The target is a glutathione-dependent peroxiredoxin: MPIEAGHKLPDATFKTMGPDGPTEIKSADLFAGRRVVLFAVPGAFTPTCHRNHLPGFLDNADDIKSRGIDEIAVISVNDVFVMDAWAKATGAEGKITFLADGSAEFTKATGLDLDASGFGMGVRSQRYSMVVNDGVVEVLNIEEQPGQATVSGAAALIAAL

The starting design is a minibinder of 85 residues: SFSKYEEFLNAPLDDPDIFFEKAFEVLKEALENGLPYASAADLYADLGEFFIESDDLSEEEKKARAKELKKRKKKILKALKKIAS

Co-folded model of the target and the binder:
């Protein structure tokens, strides 16, 4: 059963790139006592993610944080090395937290997974955005068409803050 | 820097010859920037969406392009492995 607004996020461990190489972030450490914007993409170096979805959050990052958001994070079912390369390619390093869910642990546990095996991508994430307060989902916007960044975009999320 | 990815983004990727040439250059650039070879398959899959989601493609054309991506994958990864070694 997919997660819904009002539900607590599942426990999971993400990978992120630290100064000395790959490191882990536990979901509790990211979300506990914090109000976090989390958006998800089916793949890091894909057209909608790179051209539309991430730039929307990057361009509006200061505005979002001014509205009581402690952190903006992006998650994808990619390994930490691909996520780090994408962080560097977007210029968003240090402004958005890049979370690698390479084994799809978090993505499957939320029920927001996408079977992309027909295109050689395996299990990936649906495209969504959410506002999470102390690990509880306040807002969840899921794209009906994974190739679009409309309801899950930064403008729509800001309207709900 | 990811100058080859910038060139890729601005190239006429609906042409298969251009797509595969430019995609290879992006993968090579990523390896040079520290991406391990083991990660290349995931990056290749992500770049492949640019080929499948080209403008004006029918669902049948998208399927044909997905098949072409699958067909070319082994050769491209093998060429990258030689560079990475």

The site centers on the target's loop from Pro42 to Thr46 and the helix just after it. Asp79, Phe81 and Val82 lie on one side, Phe119, Met121 and Arg124 on the other. All structures and outcomes here are computed, and none is measured in an assay.

Each trial is compared with the running best, initially the starting design. Changed residues belong to the binder, and the partners they touch belong to the target.

## Trial 1

Q: Tyr5 in helix 1 rests on Phe45 and His50. In helix 3, Ala45 grazes Met121, while Asp46 hydrogen-bonds to Asn78 and the Ala44 and Phe45 backbone and salt-bridges Arg124. What's the predicted effect of Y5L/A45M/D46W on binding?

A: Strongly negative. No reliable pose emerges. Tryptophan probably fits poorly in Asp46's polar niche.

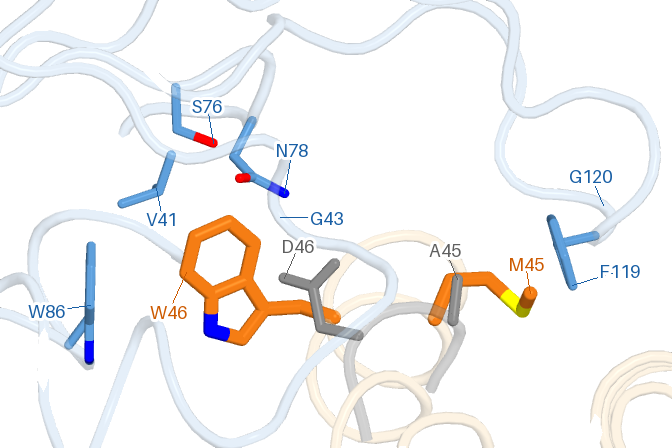
D46W and A45M near the target's Gly43, Asn78 and Phe119, with old side chains gray, new ones orange and target residues blue. The close-ups each come from a single predicted structure, whose polar contacts are dashed; the text follows the consensus of the predictions, so the two can differ.

## Trial 2

Q: Does Y5S/D46Q, replacing the ring on Phe45 and the charge facing Arg124, improve predicted binding, or is it a liability?

A: It's a major liability. Ser5 hydrogen-bonds to His50 but leaves Phe45. Gln46 still bonds to Ala44 and Asn78 but forms no salt bridge. Either loss could matter.

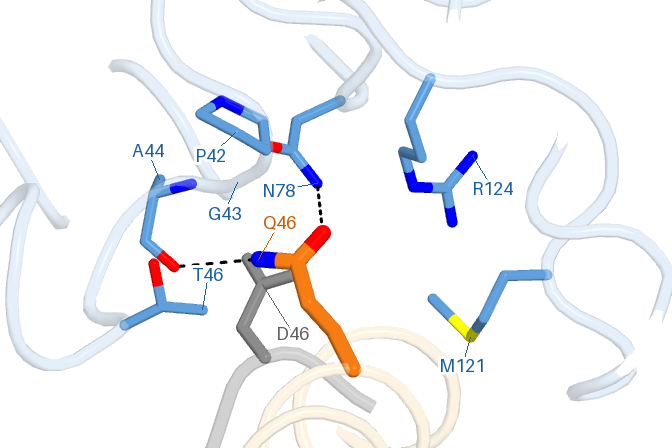
D46Q beside the target's Ala44, Asn78 and Arg124.

## Trial 3

Q: In helix 3, Ser39 hydrogen-bonds to Asp79, and Glu49 lies against Thr46 and Pro47. Would dropping S39W/E49P mean missing a better predicted binder?

A: No, it fares far worse. Trp39 covers Asp79 and Phe81 without the hydrogen bond. Pro49 additionally reaches Phe119 and Met121, but proline probably strains the helix.

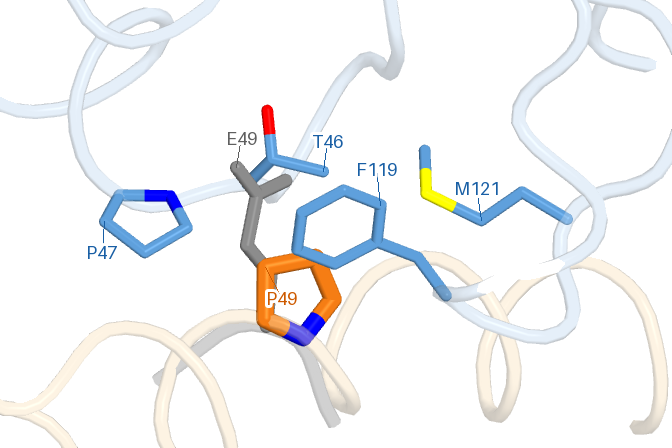
E49P with the target's Thr46, Pro47, Phe119 and Met121.

## Trial 4

Q: Along helix 3, Leu43 sits on Phe45, Ala45 skims Met121, and Phe50 covers Thr46, Pro47 and Arg51. Is predicted binding gained or reduced with L43D/A45V/F50L?

A: Greatly reduced, with no dependable pose. A charge against the target's Phe45 is one plausible cause.

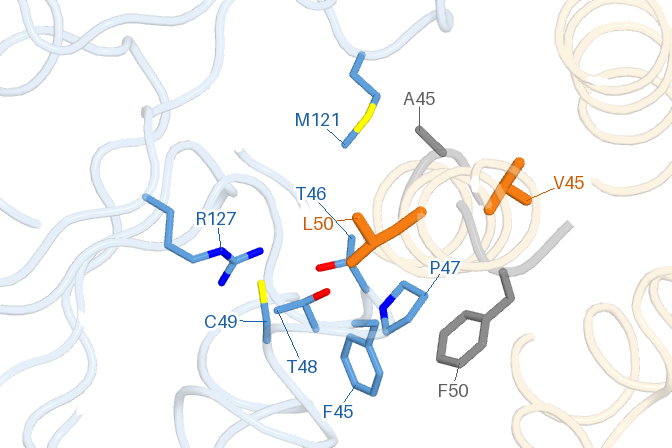
F50L and A45V overlaid on the earlier pose, near the target's Pro47 and Met121.

## Trial 5

Q: Leu35, in a loop, touches Phe81 and Val82, and Asp46 links Asn78 and Arg124. How does L35F/D46S affect modelled binding?

A: Very negatively. Phe35 adds Ala85, but Ser46 loses both links while keeping a bond to Ala44's backbone. The extra packing apparently cannot compensate.

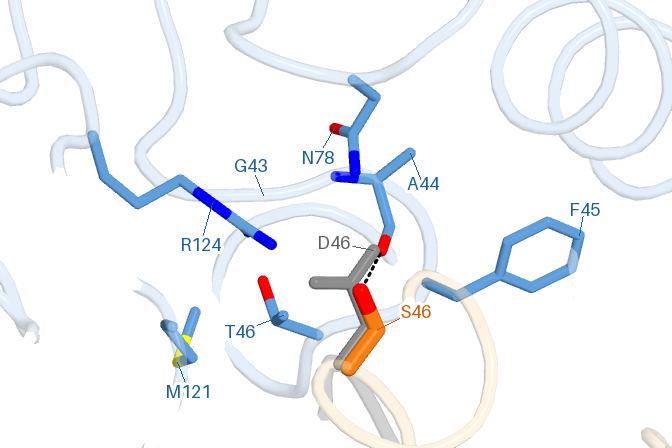
D46S near the target's Ala44, Asn78 and Arg124.

## Trial 6

Q: The loop residue Pro36 meets Phe81, Leu43 meets Phe45, and Ala45 brushes Arg124. Is P36A/L43E/A45R expected to help or hinder binding?

A: To hinder it badly, and the pose is uncertain. Glu43 would put charge against an aromatic ring, and Arg45 might repel Arg124.

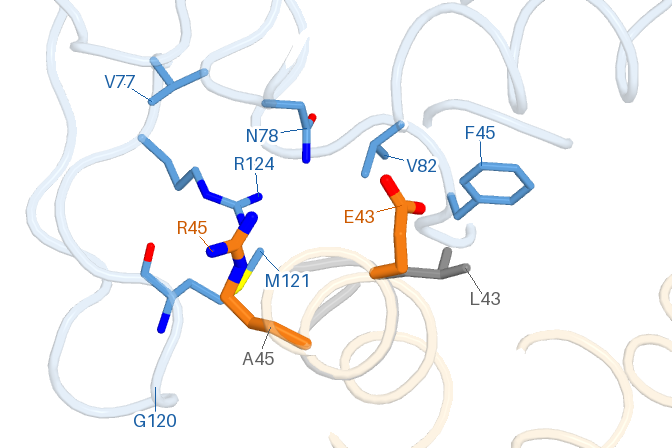
A45R and L43E overlaid on the earlier pose, near the target's Phe45 and Arg124.

## Trial 7

Q: Leu47 in helix 3 only grazes Phe45, while Phe50 spans Thr46, Pro47 and Arg51. Would discarding L47V/F50N lose a better predicted binder?

A: No, binding declines. Val47 stays marginal. Asn50 bonds to Phe45's backbone but packs only against Pro47, suggesting that the ring's broad coverage is worth more.

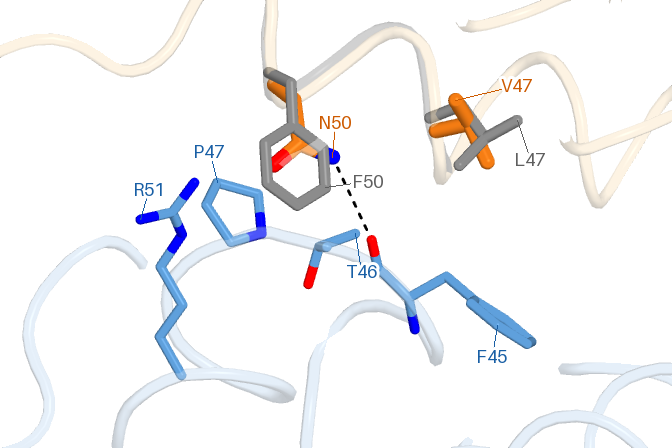
F50N and L47V with the target's Phe45, Thr46, Pro47 and Arg51.

## Trial 8

Q: Leu35 leans on Phe81 and Val82, and Phe50 on the patch around Pro47. Does computed binding rise or fall with L35M/F50L?

A: It falls. Met35 keeps both partners, but Leu50 retains only Pro47, and the binder's Asp46 loses its bond to Ala44. Reduced coverage again seems responsible.

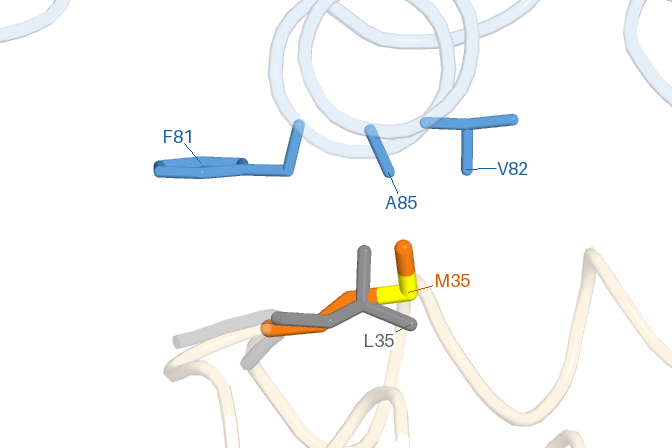
L35M beside the target's Phe81, Val82 and Ala85.

## Trial 9

Q: Asp46 pairs with Arg124, and Ile52, further along helix 3, touches Phe119. What does D46I/I52M do to predicted binding?

A: It weakens it greatly. Ile46 merely rests on Phe45, and Met52 finds no steady partner. Leaving the target's polar groups unsatisfied is probably costly.

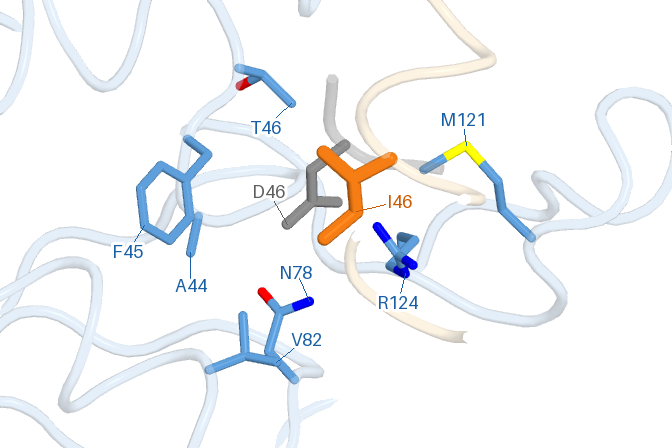
D46I near the target's Phe45, Asn78 and Arg124.

## Trial 10

Q: Asp46 bonds to Asn78, Leu47 skims Phe45, and Ile52 contacts Phe119. Is D46M/L47V/I52V a predicted improvement or a liability?

A: A severe liability, with no trustworthy pose. Methionine presumably cannot replace the carboxylate's bonds.

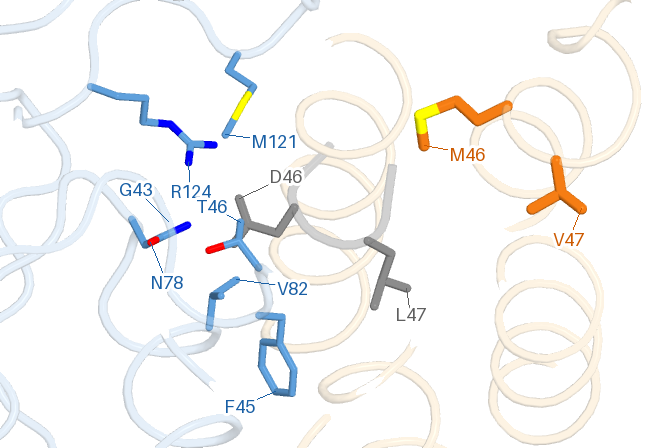
D46M and L47V overlaid on the earlier pose, near the target's Phe45, Asn78 and Arg124.

## Trial 11

Q: Pro36 touches Phe81, and Glu49 touches Thr46 and Pro47. Would skipping P36Q/E49R mean overlooking a better predicted binder?

A: No, it does worse. Gln36 keeps Phe81, and Arg49 extends to Phe119 and Met121. These contacts don't explain the decline.

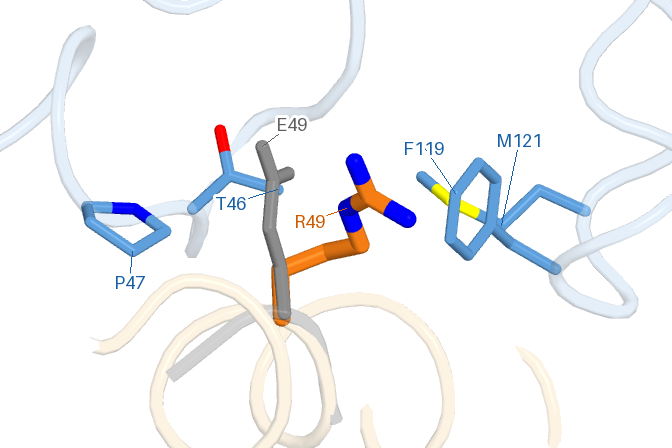
E49R with the target's Thr46, Pro47, Phe119 and Met121.

## Trial 12

Q: Leu43 contacts Phe45, Ala45 lies near Met121, and Glu49 meets Pro47. Is modelled binding gained or reduced with L43K/A45S/E49N?

A: Sharply reduced, with no clear pose. Either charge at binder position 43 accompanies this result, though position 45 always changes too.

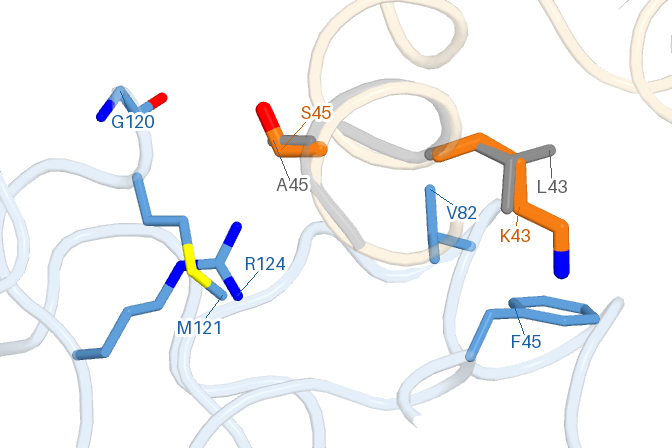
L43K and A45S overlaid on the earlier pose, near the target's Phe45 and Met121.

## Trial 13

Q: Ser39 bonds to Asp79, and Leu47 brushes Phe45. What's the expected effect of S39D/L47I on binding?

A: Negative. Asp39 touches Val82 but sits near the like-charged Asp79, and Ile47 has no steady contact. The pose shifts, possibly through repulsion, taking the binder's Tyr5 and Leu9 off His50.

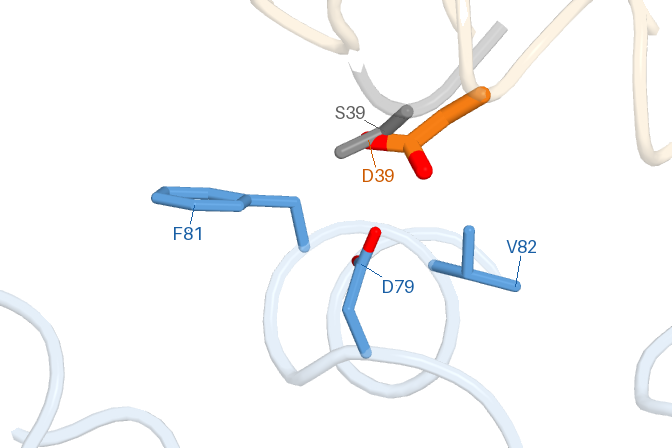
S39D beside the target's Asp79, Phe81 and Val82.

## Trial 14

Q: Phe2, near the N-terminus, covers Ala85 and Ala89. Pro36 meets Phe81, and Asp46 engages Arg124. Does F2E/P36D/D46I help or harm predicted binding?

A: It harms it greatly, leaving no credible pose. Acids replace nonpolar contacts while the salt bridge is removed, and any of these could contribute.

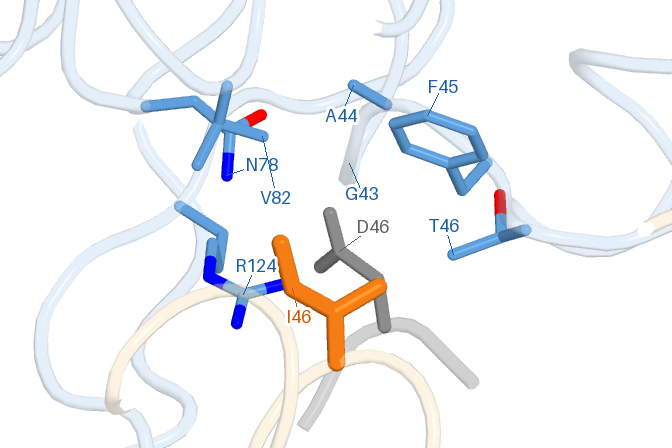
D46I among the target's Gly43, Phe45, Asn78 and Arg124.

## Trial 15

Q: Glu49 lies on Thr46 and Pro47, Ile52 touches Phe119, and Leu69 in helix 4 has no steady partner. Would dropping E49F/I52L/L69F mean missing a better predicted binder?

A: Yes, keep it; it becomes the running best. Phe49 nestles against Pro42, Thr46, Met121 and Arg124. Leu52 touches Phe119 and Met121, and Phe69 also reaches Met121. Pro49 and Arg49 reached Met121 without a gain, so the benefit may lie in enclosing it with large nonpolar groups. No single change can take the credit.

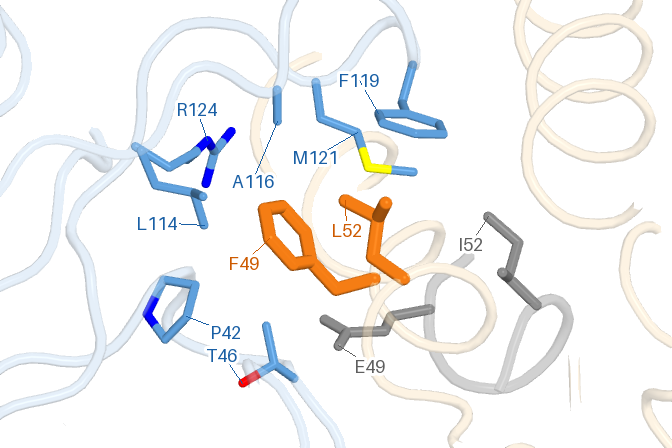
E49F and I52L with the target's Pro42, Thr46, Phe119, Met121 and Arg124.

## Trial 16

Q: Neither Ala11, in a loop, nor Ala38, in helix 3, steadily touches the target. Is predicted binding gained or reduced when A11V/A38K joins the running best?

A: Gained, and both changes carry forward. Neither new residue makes steady contact. Elsewhere, the binder's Leu9 regains a backbone bond to Arg51 and its Glu53 settles on Pro47, while a few other contacts fade. The effect is probably indirect, and its cause is unclear.

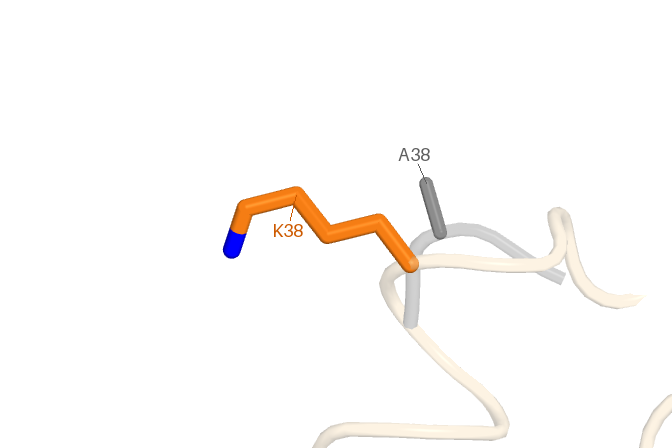
A38K, with no target residue close enough to be drawn.

## Trial 17

Q: Phe2 now covers Phe45, Ala85 and Ala89. Glu53 in helix 3 packs against Pro47 and Gly147, hydrogen-bonds to Thr48 and salt-bridges Arg127. What's the predicted effect of F2E/E53R?

A: Strongly negative. Glu2 loses its hold, Arg53 only grazes Phe119 and Pro146, and the binder's Phe51 and Phe69 leave Met121. Both the missing ring and the reversed charge near Arg127 plausibly contribute.

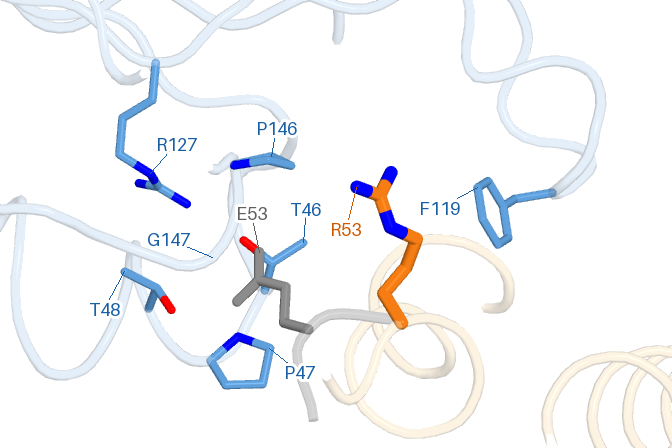
E53R near the target's Thr48, Phe119, Arg127 and Pro146.

## The resulting design

The overall best comes from trial 16 and carries A11V/A38K/E49F/I52L/L69F: SFSKYEEFLNVPLDDPDIFFEKAFEVLKEALENGLPYKSAADLYADLGFFFLESDDLSEEEKKARAKEFKKRKKKILKALKKIAS

It is predicted to bind far better than the starting design, with a confidently modelled interface.

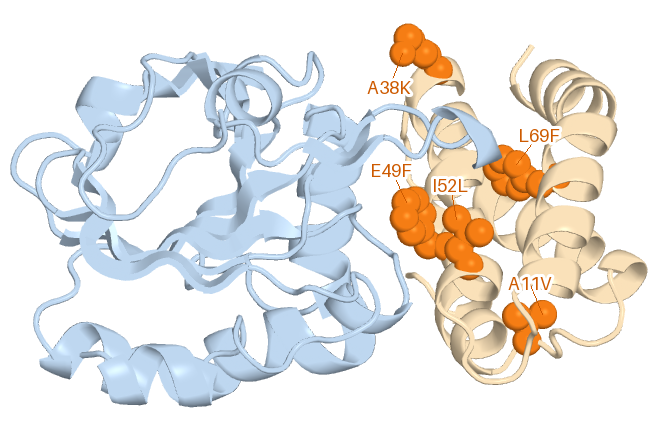
The final complex, with the target pale blue, the binder pale orange and the changed side chains as orange spheres.

## What the target wants

Because changes always come in groups, advice on single positions is inference. The predictions favor two acidic anchors on the binder: Asp46 facing Asn78 and Arg124, and Glu53 facing Thr48 and Arg127. They also favor a small hydrogen-bond donor, Ser39, opposite Asp79.

Around these, they favor nonpolar cover. The binder's Phe2, Tyr5 and Leu43 shield the target's Phe45, its Leu35 and Pro36 meet Phe81, and its Phe50 spans Thr46 and Pro47. Its Phe49, Leu52 and Phe69 gather around Met121.

The predictions argue against replacing either acidic anchor, putting charge at binder positions 2 or 43, placing an acid opposite Asp79, shrinking Phe50 or introducing proline into helix 3.